Editing a Minibinder Against an Actinomycete Flavin-Dependent Reductase

A tryptophan, with its broad indole ring, is the most distinctive residue of the site examined here on a flavin-dependent reductase from Actinomycetes. It lies on a strand, near a short helix and several loops. A 73-residue minibinder was edited against this surface, each round starting from the best design so far, called the template. Every structure and binding outcome was a prediction from modelled interfaces, and none was measured.

Target sequence: MMVSAEQYRAALRRHPAGVAIVTMASASGPVGFTATSFASLSLNPPLVSFNITHTSSSIAAMRAANSVIVHLPGAEQLELAQRFSRSAEHRFSDLSSWHLLPTGEPVLDGVPTWLRVRVDRRIAAGDSTLVVGAVAQIHCEDSPARPEPLLYHDGAYLCTQPLT

Starting binder sequence: MMSLDELLKEIAKNAKNPRKDLKKLLEILEKEGDEEYKEAIKAIRKVLKSDSKWAHYAFLNIFYHAWKEAKKQ

In the starting model, the binder's first helix and the loop after it lay against target His90, Ser93 and Leu95. Its fourth helix reached from target Ala25 and the Ser28–Pro30 stretch to Leu95–Leu100, which includes that tryptophan, Trp98. All edits below were made in the binder.

(1) The edit p.Asn61Ala replaced a fourth-helix residue that lay against target Trp98 and hydrogen-bonded to the backbone of Leu95, Trp98 and Leu100. Per the model, binding moved neither up nor down, and the template was kept. Alanine still touched Trp98 but gave up the hydrogen bonds. They may have offered little net gain, since burying an amide also costs it its bonds to water.

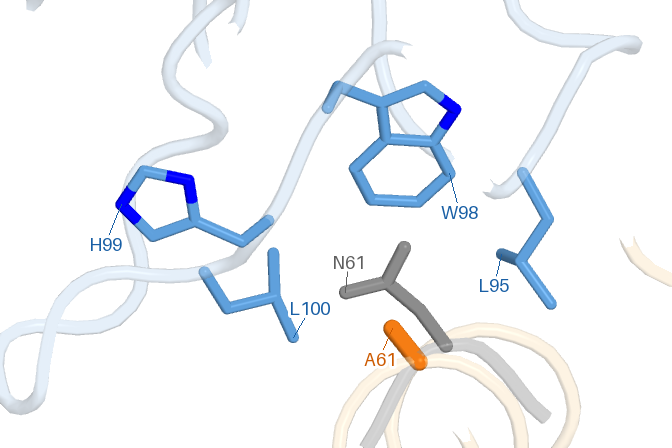
The p.Asn61Ala edit beside target Leu95, Trp98, His99 and Leu100, with the old side chain in gray, the new one in orange and target residues in blue. Only one of the repeated predictions is pictured each time, with dashes for its possible hydrogen bonds; the text counts only contacts that most of the models share.

(2) This round combined p.Lys16Arg and p.Ile62Val. Loop residue Lys16 had touched and hydrogen-bonded to target His90, while Ile62, in the fourth helix, had rested on target Leu100. The pair did essentially nothing to predicted binding and was not adopted. Arginine, also long and positively charged, preserved both interactions with His90, whereas the shorter valine only grazed Leu100.

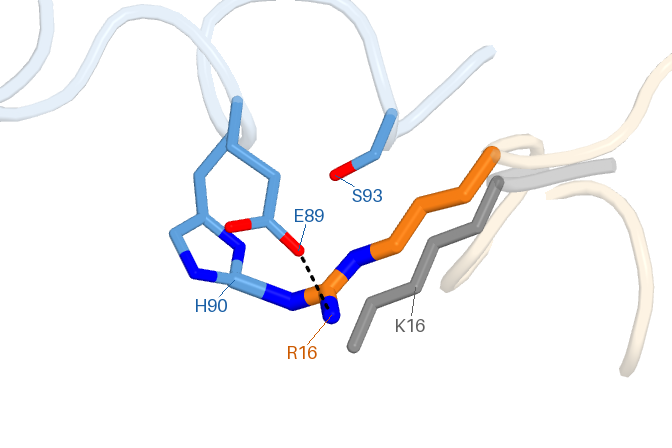
The p.Lys16Arg edit near target Glu89, His90 and Ser93.

(3) The p.Lys16Gln variant removed the charge from the binder's partner for target His90. It was predicted to be neither stronger nor weaker, so lysine stayed. Glutamine kept a hydrogen bond to His90 but leaned on Ser93 instead, suggesting that positive charge was dispensable here.

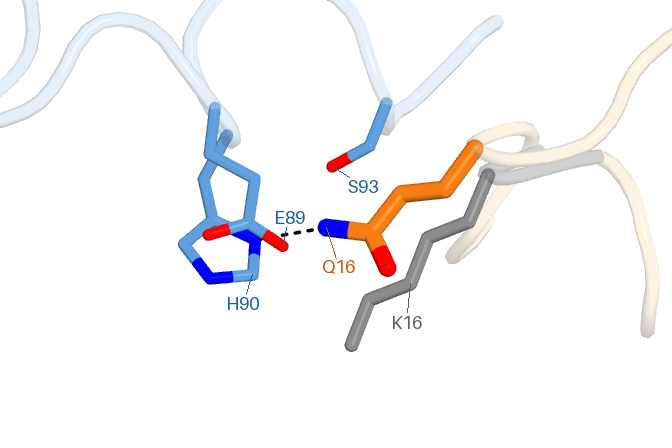
The p.Lys16Gln edit near target Glu89, His90 and Ser93.

(4) The edits p.Ala12Ser and p.Tyr64Gly were made together. Ala12, in the first helix, had shared a main-chain hydrogen bond with target Leu95, and Tyr64, in the fourth, had covered target Leu95 and Ser96. Modelled binding moved downward, and both edits were discarded. No reliable pose emerged. Glycine removes the aromatic ring and tends to loosen helices, a plausible cause, but the serine's share could not be separated.

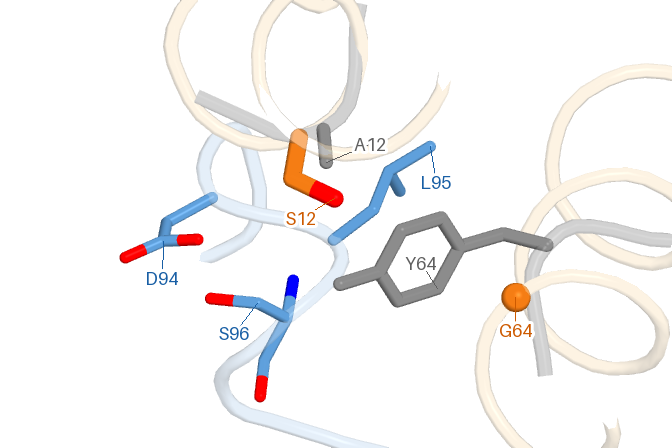
The p.Ala12Ser and p.Tyr64Gly edits near target Asp94, Leu95 and Ser96.

(5) The edit p.Ala12Gly removed the methyl group from the residue whose backbone bonded to target Leu95. Its effect on predicted binding was to improve it, and the variant became the template. The same hydrogen bond persisted, so the contacts did not explain the gain. Glycine may have let the main chain settle more comfortably against the target.

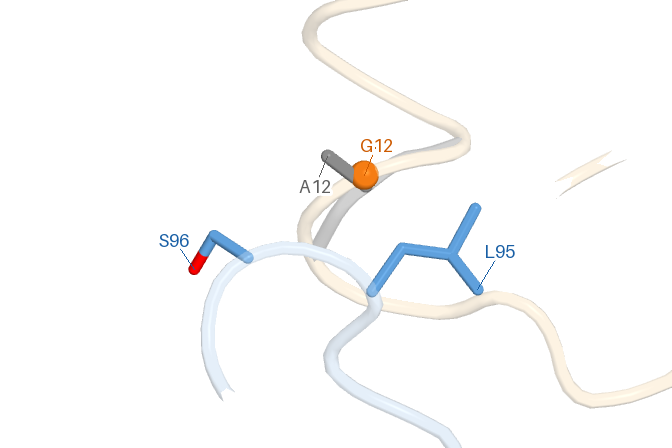
The p.Ala12Gly edit near target Leu95 and Ser96.

(6) The p.Tyr64Arg variant exchanged the ring lying over target Leu95 and Ser96 for a flexible, charged chain. It was predicted to be much the weaker binder and was dropped. The model could no longer place the binder with confidence. Arginine generally suits helices, so the likelier cause was the loss of a flat, largely nonpolar cover for the leucine.

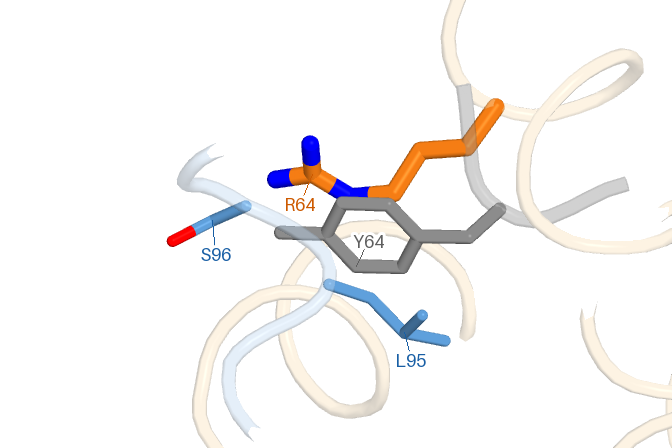
The p.Tyr64Arg edit near target Leu95 and Ser96.

(7) The edit p.Asn61Leu replaced an amide that, in this template, touched target Trp98 and bonded to its backbone. Per the model, binding fell, and asparagine was retained. Leucine reached target Leu95, Trp98, His99 and Leu100, but binder Ile62 lost contact with Leu100 and binder His65 with His99. Because alanine had also forfeited hydrogen bonding without penalty, the branched side chain probably displaced its neighbours.

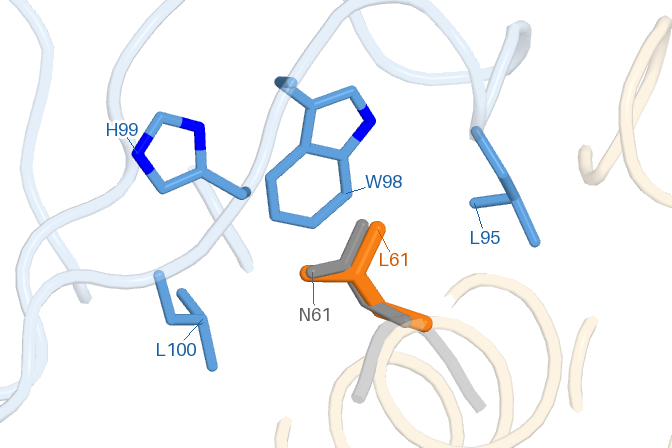
The p.Asn61Leu edit among target Leu95, Trp98, His99 and Leu100.

(8) The edit p.Lys16Ile altered the loop residue that now lay against target His90 without a hydrogen bond. It improved computed binding and joined Gly12 in the template. Isoleucine contacted both Glu89 and His90, and binder Tyr57 gained a contact with target Gly29. Since arginine and glutamine had brought no gain, a nonpolar side chain seemed better suited to the histidine ring and the carbon portion of the glutamate.

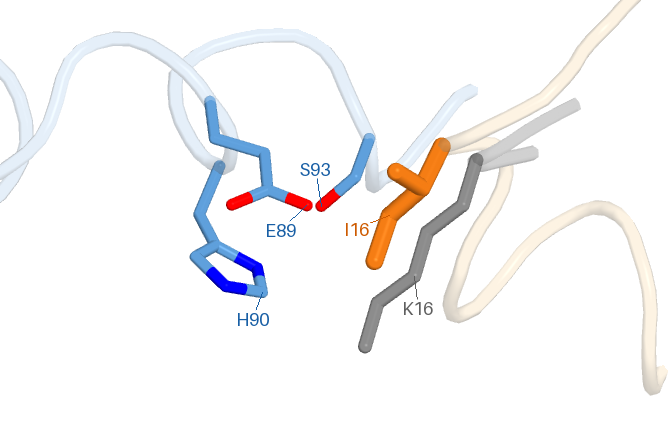
The p.Lys16Ile edit near target Glu89, His90 and Ser93.

(9) The variant carrying p.Gly12Tyr and p.Tyr64Arg altered both the residue backbone-bonded to target Leu95 and the ring covering Leu95 and Ser96. It was predicted to bind far more weakly, and the template stood. The complex had no dependable pose. Arg64 alone had already caused a large decline, so this round revealed little about tyrosine at position 12.

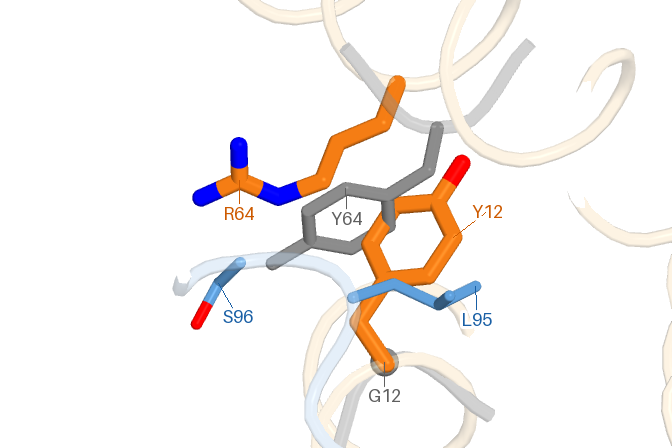
The p.Gly12Tyr and p.Tyr64Arg edits near target Leu95 and Ser96.

(10) The edit p.Ile11Thr changed a first-helix residue that only brushed target Ser93 and Leu95. Modelled binding moved downward, so isoleucine remained. Threonine made the same marginal contacts, and binder His65 even gained one with target Ser96, leaving the decline unexplained at the interface. The smaller, more polar residue may have supported the binder's own fold less well.

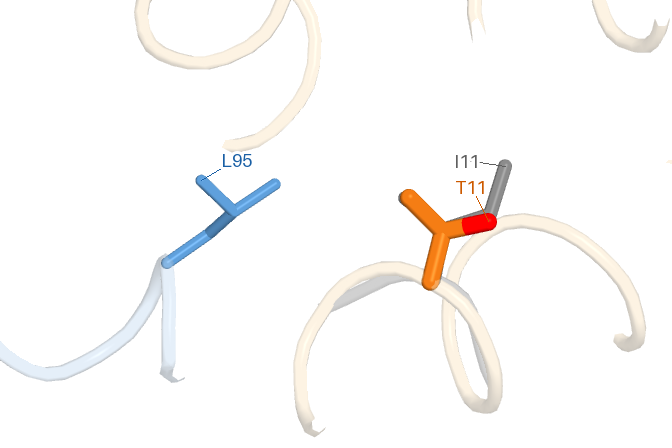
The p.Ile11Thr edit near target Leu95.

(11) The edit p.Leu60Phe enlarged a fourth-helix residue that nestled against target Leu95 in this template. It sharply reduced predicted binding and was rejected. No trustworthy placement was found. Both side chains are hydrophobic, so the rigid ring was probably the wrong size or shape for the space beside Leu95.

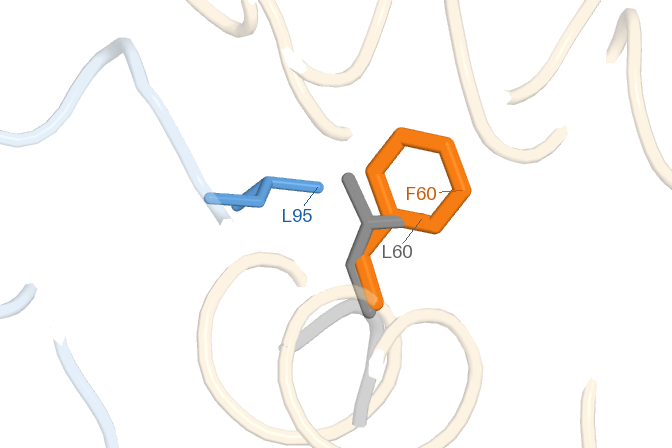
The p.Leu60Phe edit near target Leu95.

(12) The next variant carried p.Tyr57Phe and p.Asn61Thr. Tyr57, in the fourth helix, had lain over target Gly29 and Pro30, while Asn61 had touched target Trp98 and bonded to the backbone of Leu95 and Trp98. This was predicted to be the weaker binder and was set aside. Phe57 kept the tyrosine's contacts, and Thr61 touched Trp98 and Leu100 without the hydrogen bonds. Binder Trp54 gained contact and a main-chain bond with target Ala27, hinting at a shifted helix. Either edit could have been responsible.

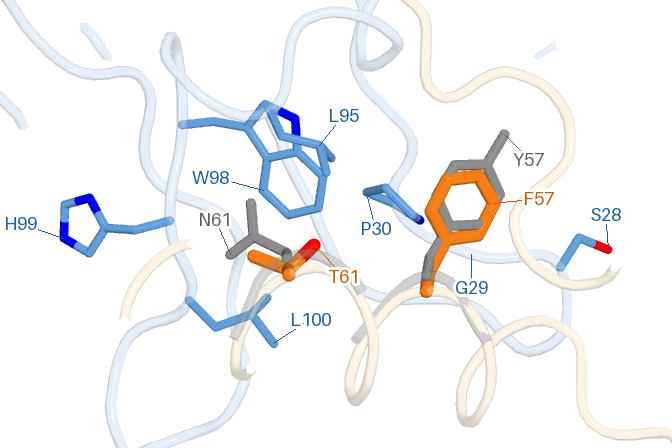
The p.Tyr57Phe and p.Asn61Thr edits near target Gly29, Pro30, Leu95, Trp98 and Leu100.

(13) The edit p.Ala15Phe enlarged a loop residue that touched target Ser93 and Leu95 and shared a main-chain hydrogen bond with Ser93. Per the model, binding declined, and alanine was kept. Phenylalanine preserved those interactions and reached Trp98, while binder Trp54, Tyr57 and Asn61 gained contacts with target Ala27, Ser28 and Leu95, respectively. However, binder Leu60 parted from Leu95 and Ile62 from Leu100. The ring apparently pushed the fourth helix into a less favourable position.

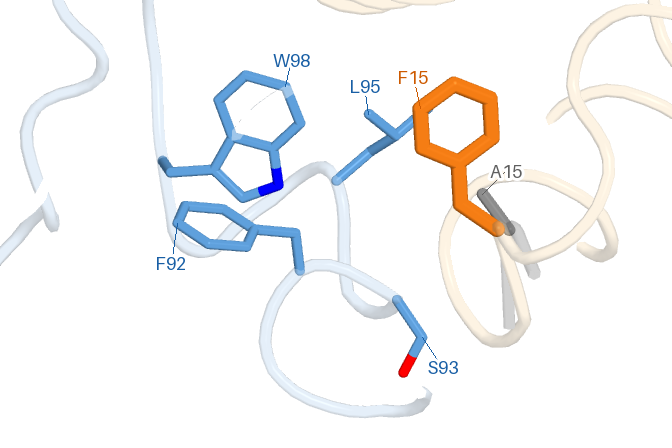
The p.Ala15Phe edit near target Phe92, Ser93, Leu95 and Trp98.

(14) The edits p.Leu8Met and p.Glu35Pro fell in the first and third helices, at positions with no persistent target contact. Together they reduced predicted binding, and neither was carried forward. The new residues also stayed clear of the target. An effect on the fold was plausible, particularly as proline lacks the backbone hydrogen-bond donor that helices use, but the edits were not tested separately.

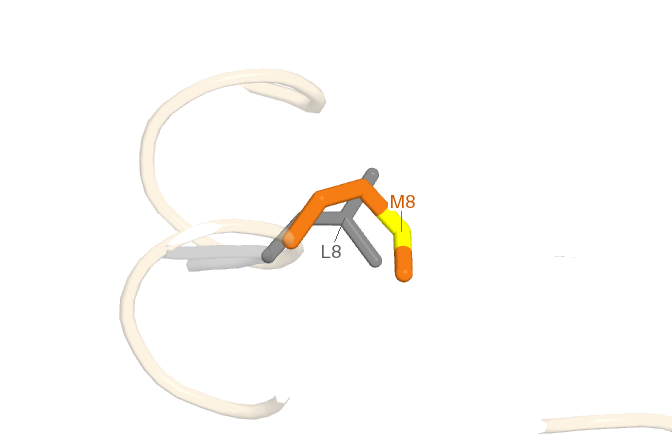
The p.Leu8Met edit, with no target residue close enough to be drawn.

(15) The variant with p.Glu39Ala and p.Tyr57Trp changed a third-helix residue without lasting target contact and the ring over target Gly29 and Pro30. It was predicted to be by far the stronger binder, and both edits entered the template. Ala39 remained off the interface. Trp57 kept Gly29 and Pro30 and also reached target Trp98, while binder His65 gained contact with Ser96. An indole bridging these separate stretches of the target was an attractive explanation, although alanine might have helped by stabilizing its helix.

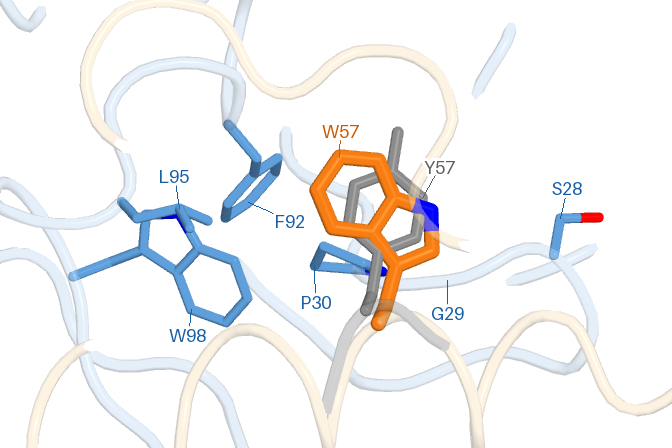
The p.Tyr57Trp edit near target Gly29, Pro30 and Trp98.

(16) The edit p.Ile16Met put an unbranched side chain in place of the one against target Glu89 and His90. Computed binding moved neither up nor down, so isoleucine stayed. Methionine met the same residues, and binder Asn61 gained a hydrogen bond to the backbone of target Leu95. Nonpolar character appeared to matter more here than exact shape.

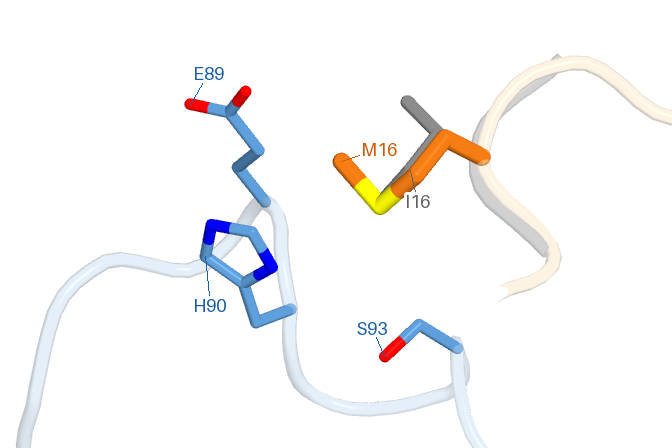
The p.Ile16Met edit near target Glu89, His90 and Ser93.

(17) The edit p.Trp57Phe shrank the ring spanning target Gly29, Pro30 and Trp98. It greatly reduced predicted binding, and tryptophan was retained. Phenylalanine still covered Gly29 and Pro30 but fell short of Trp98. With Ala39 unchanged, this isolated the importance of Trp57 and supported the bridging explanation, without excluding some earlier contribution from the alanine.

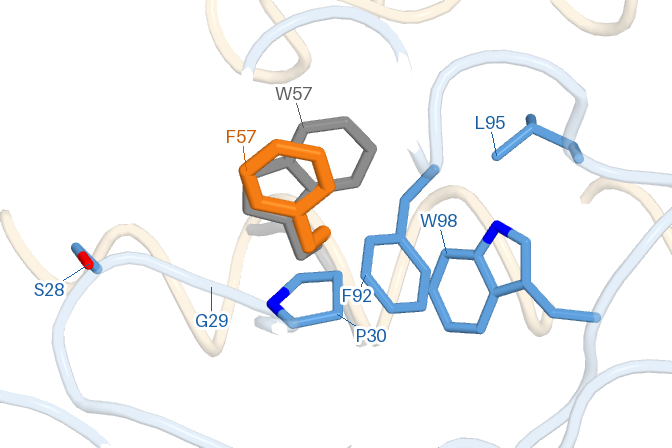
The p.Trp57Phe edit near target Gly29, Pro30 and Trp98.

The best design overall was that of round 15, carrying p.Ala12Gly, p.Lys16Ile, p.Glu39Ala and p.Tyr57Trp. It was predicted to bind far better than the starting design, and its interface was modelled with confidence.

Final binder sequence: MMSLDELLKEIGKNAINPRKDLKKLLEILEKEGDEEYKAAIKAIRKVLKSDSKWAHWAFLNIFYHAWKEAKKQ

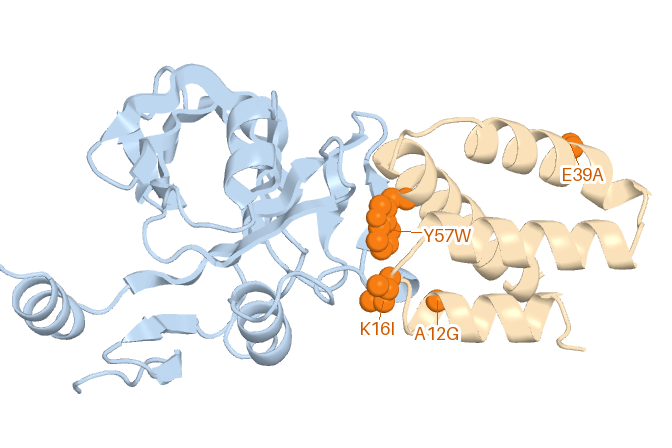
The whole final complex, with the target in pale blue, the binder in pale orange and side chains that differ from the start as orange spheres.

The predictions favoured a binder built around target Leu95 and Trp98. On the fourth helix, they called for tryptophan at position 57 to link Gly29 and Pro30 with Trp98, and for Leu60 and Tyr64 against Leu95. Binder Trp54, over Ala25, Gly29, Pro30 and Leu100, and His65, bonded to the backbone of Leu95 and Trp98, also carried the modelled interface, though neither was varied. Lys53 and Ile62 added contacts with target Ser28 and Leu100. Position 61 accepted asparagine or alanine.

On the first helix and its loop, the predictions favoured isoleucine at 11, glycine at 12 and alanine at 15, with main-chain bonds from binder Gly12 to target Leu95 and from binder Asn14 and Ala15 to target Ser93. Position 16 did best with nonpolar isoleucine or methionine against Glu89 and His90. The predictions argued against phenylalanine at 15, 57 or 60, leucine at 61, threonine at 11 and arginine at 64, and, less certainly, against glycine at 64 or proline in the third helix. Added contacts were not favoured when they came at the cost of a neighbour's fit.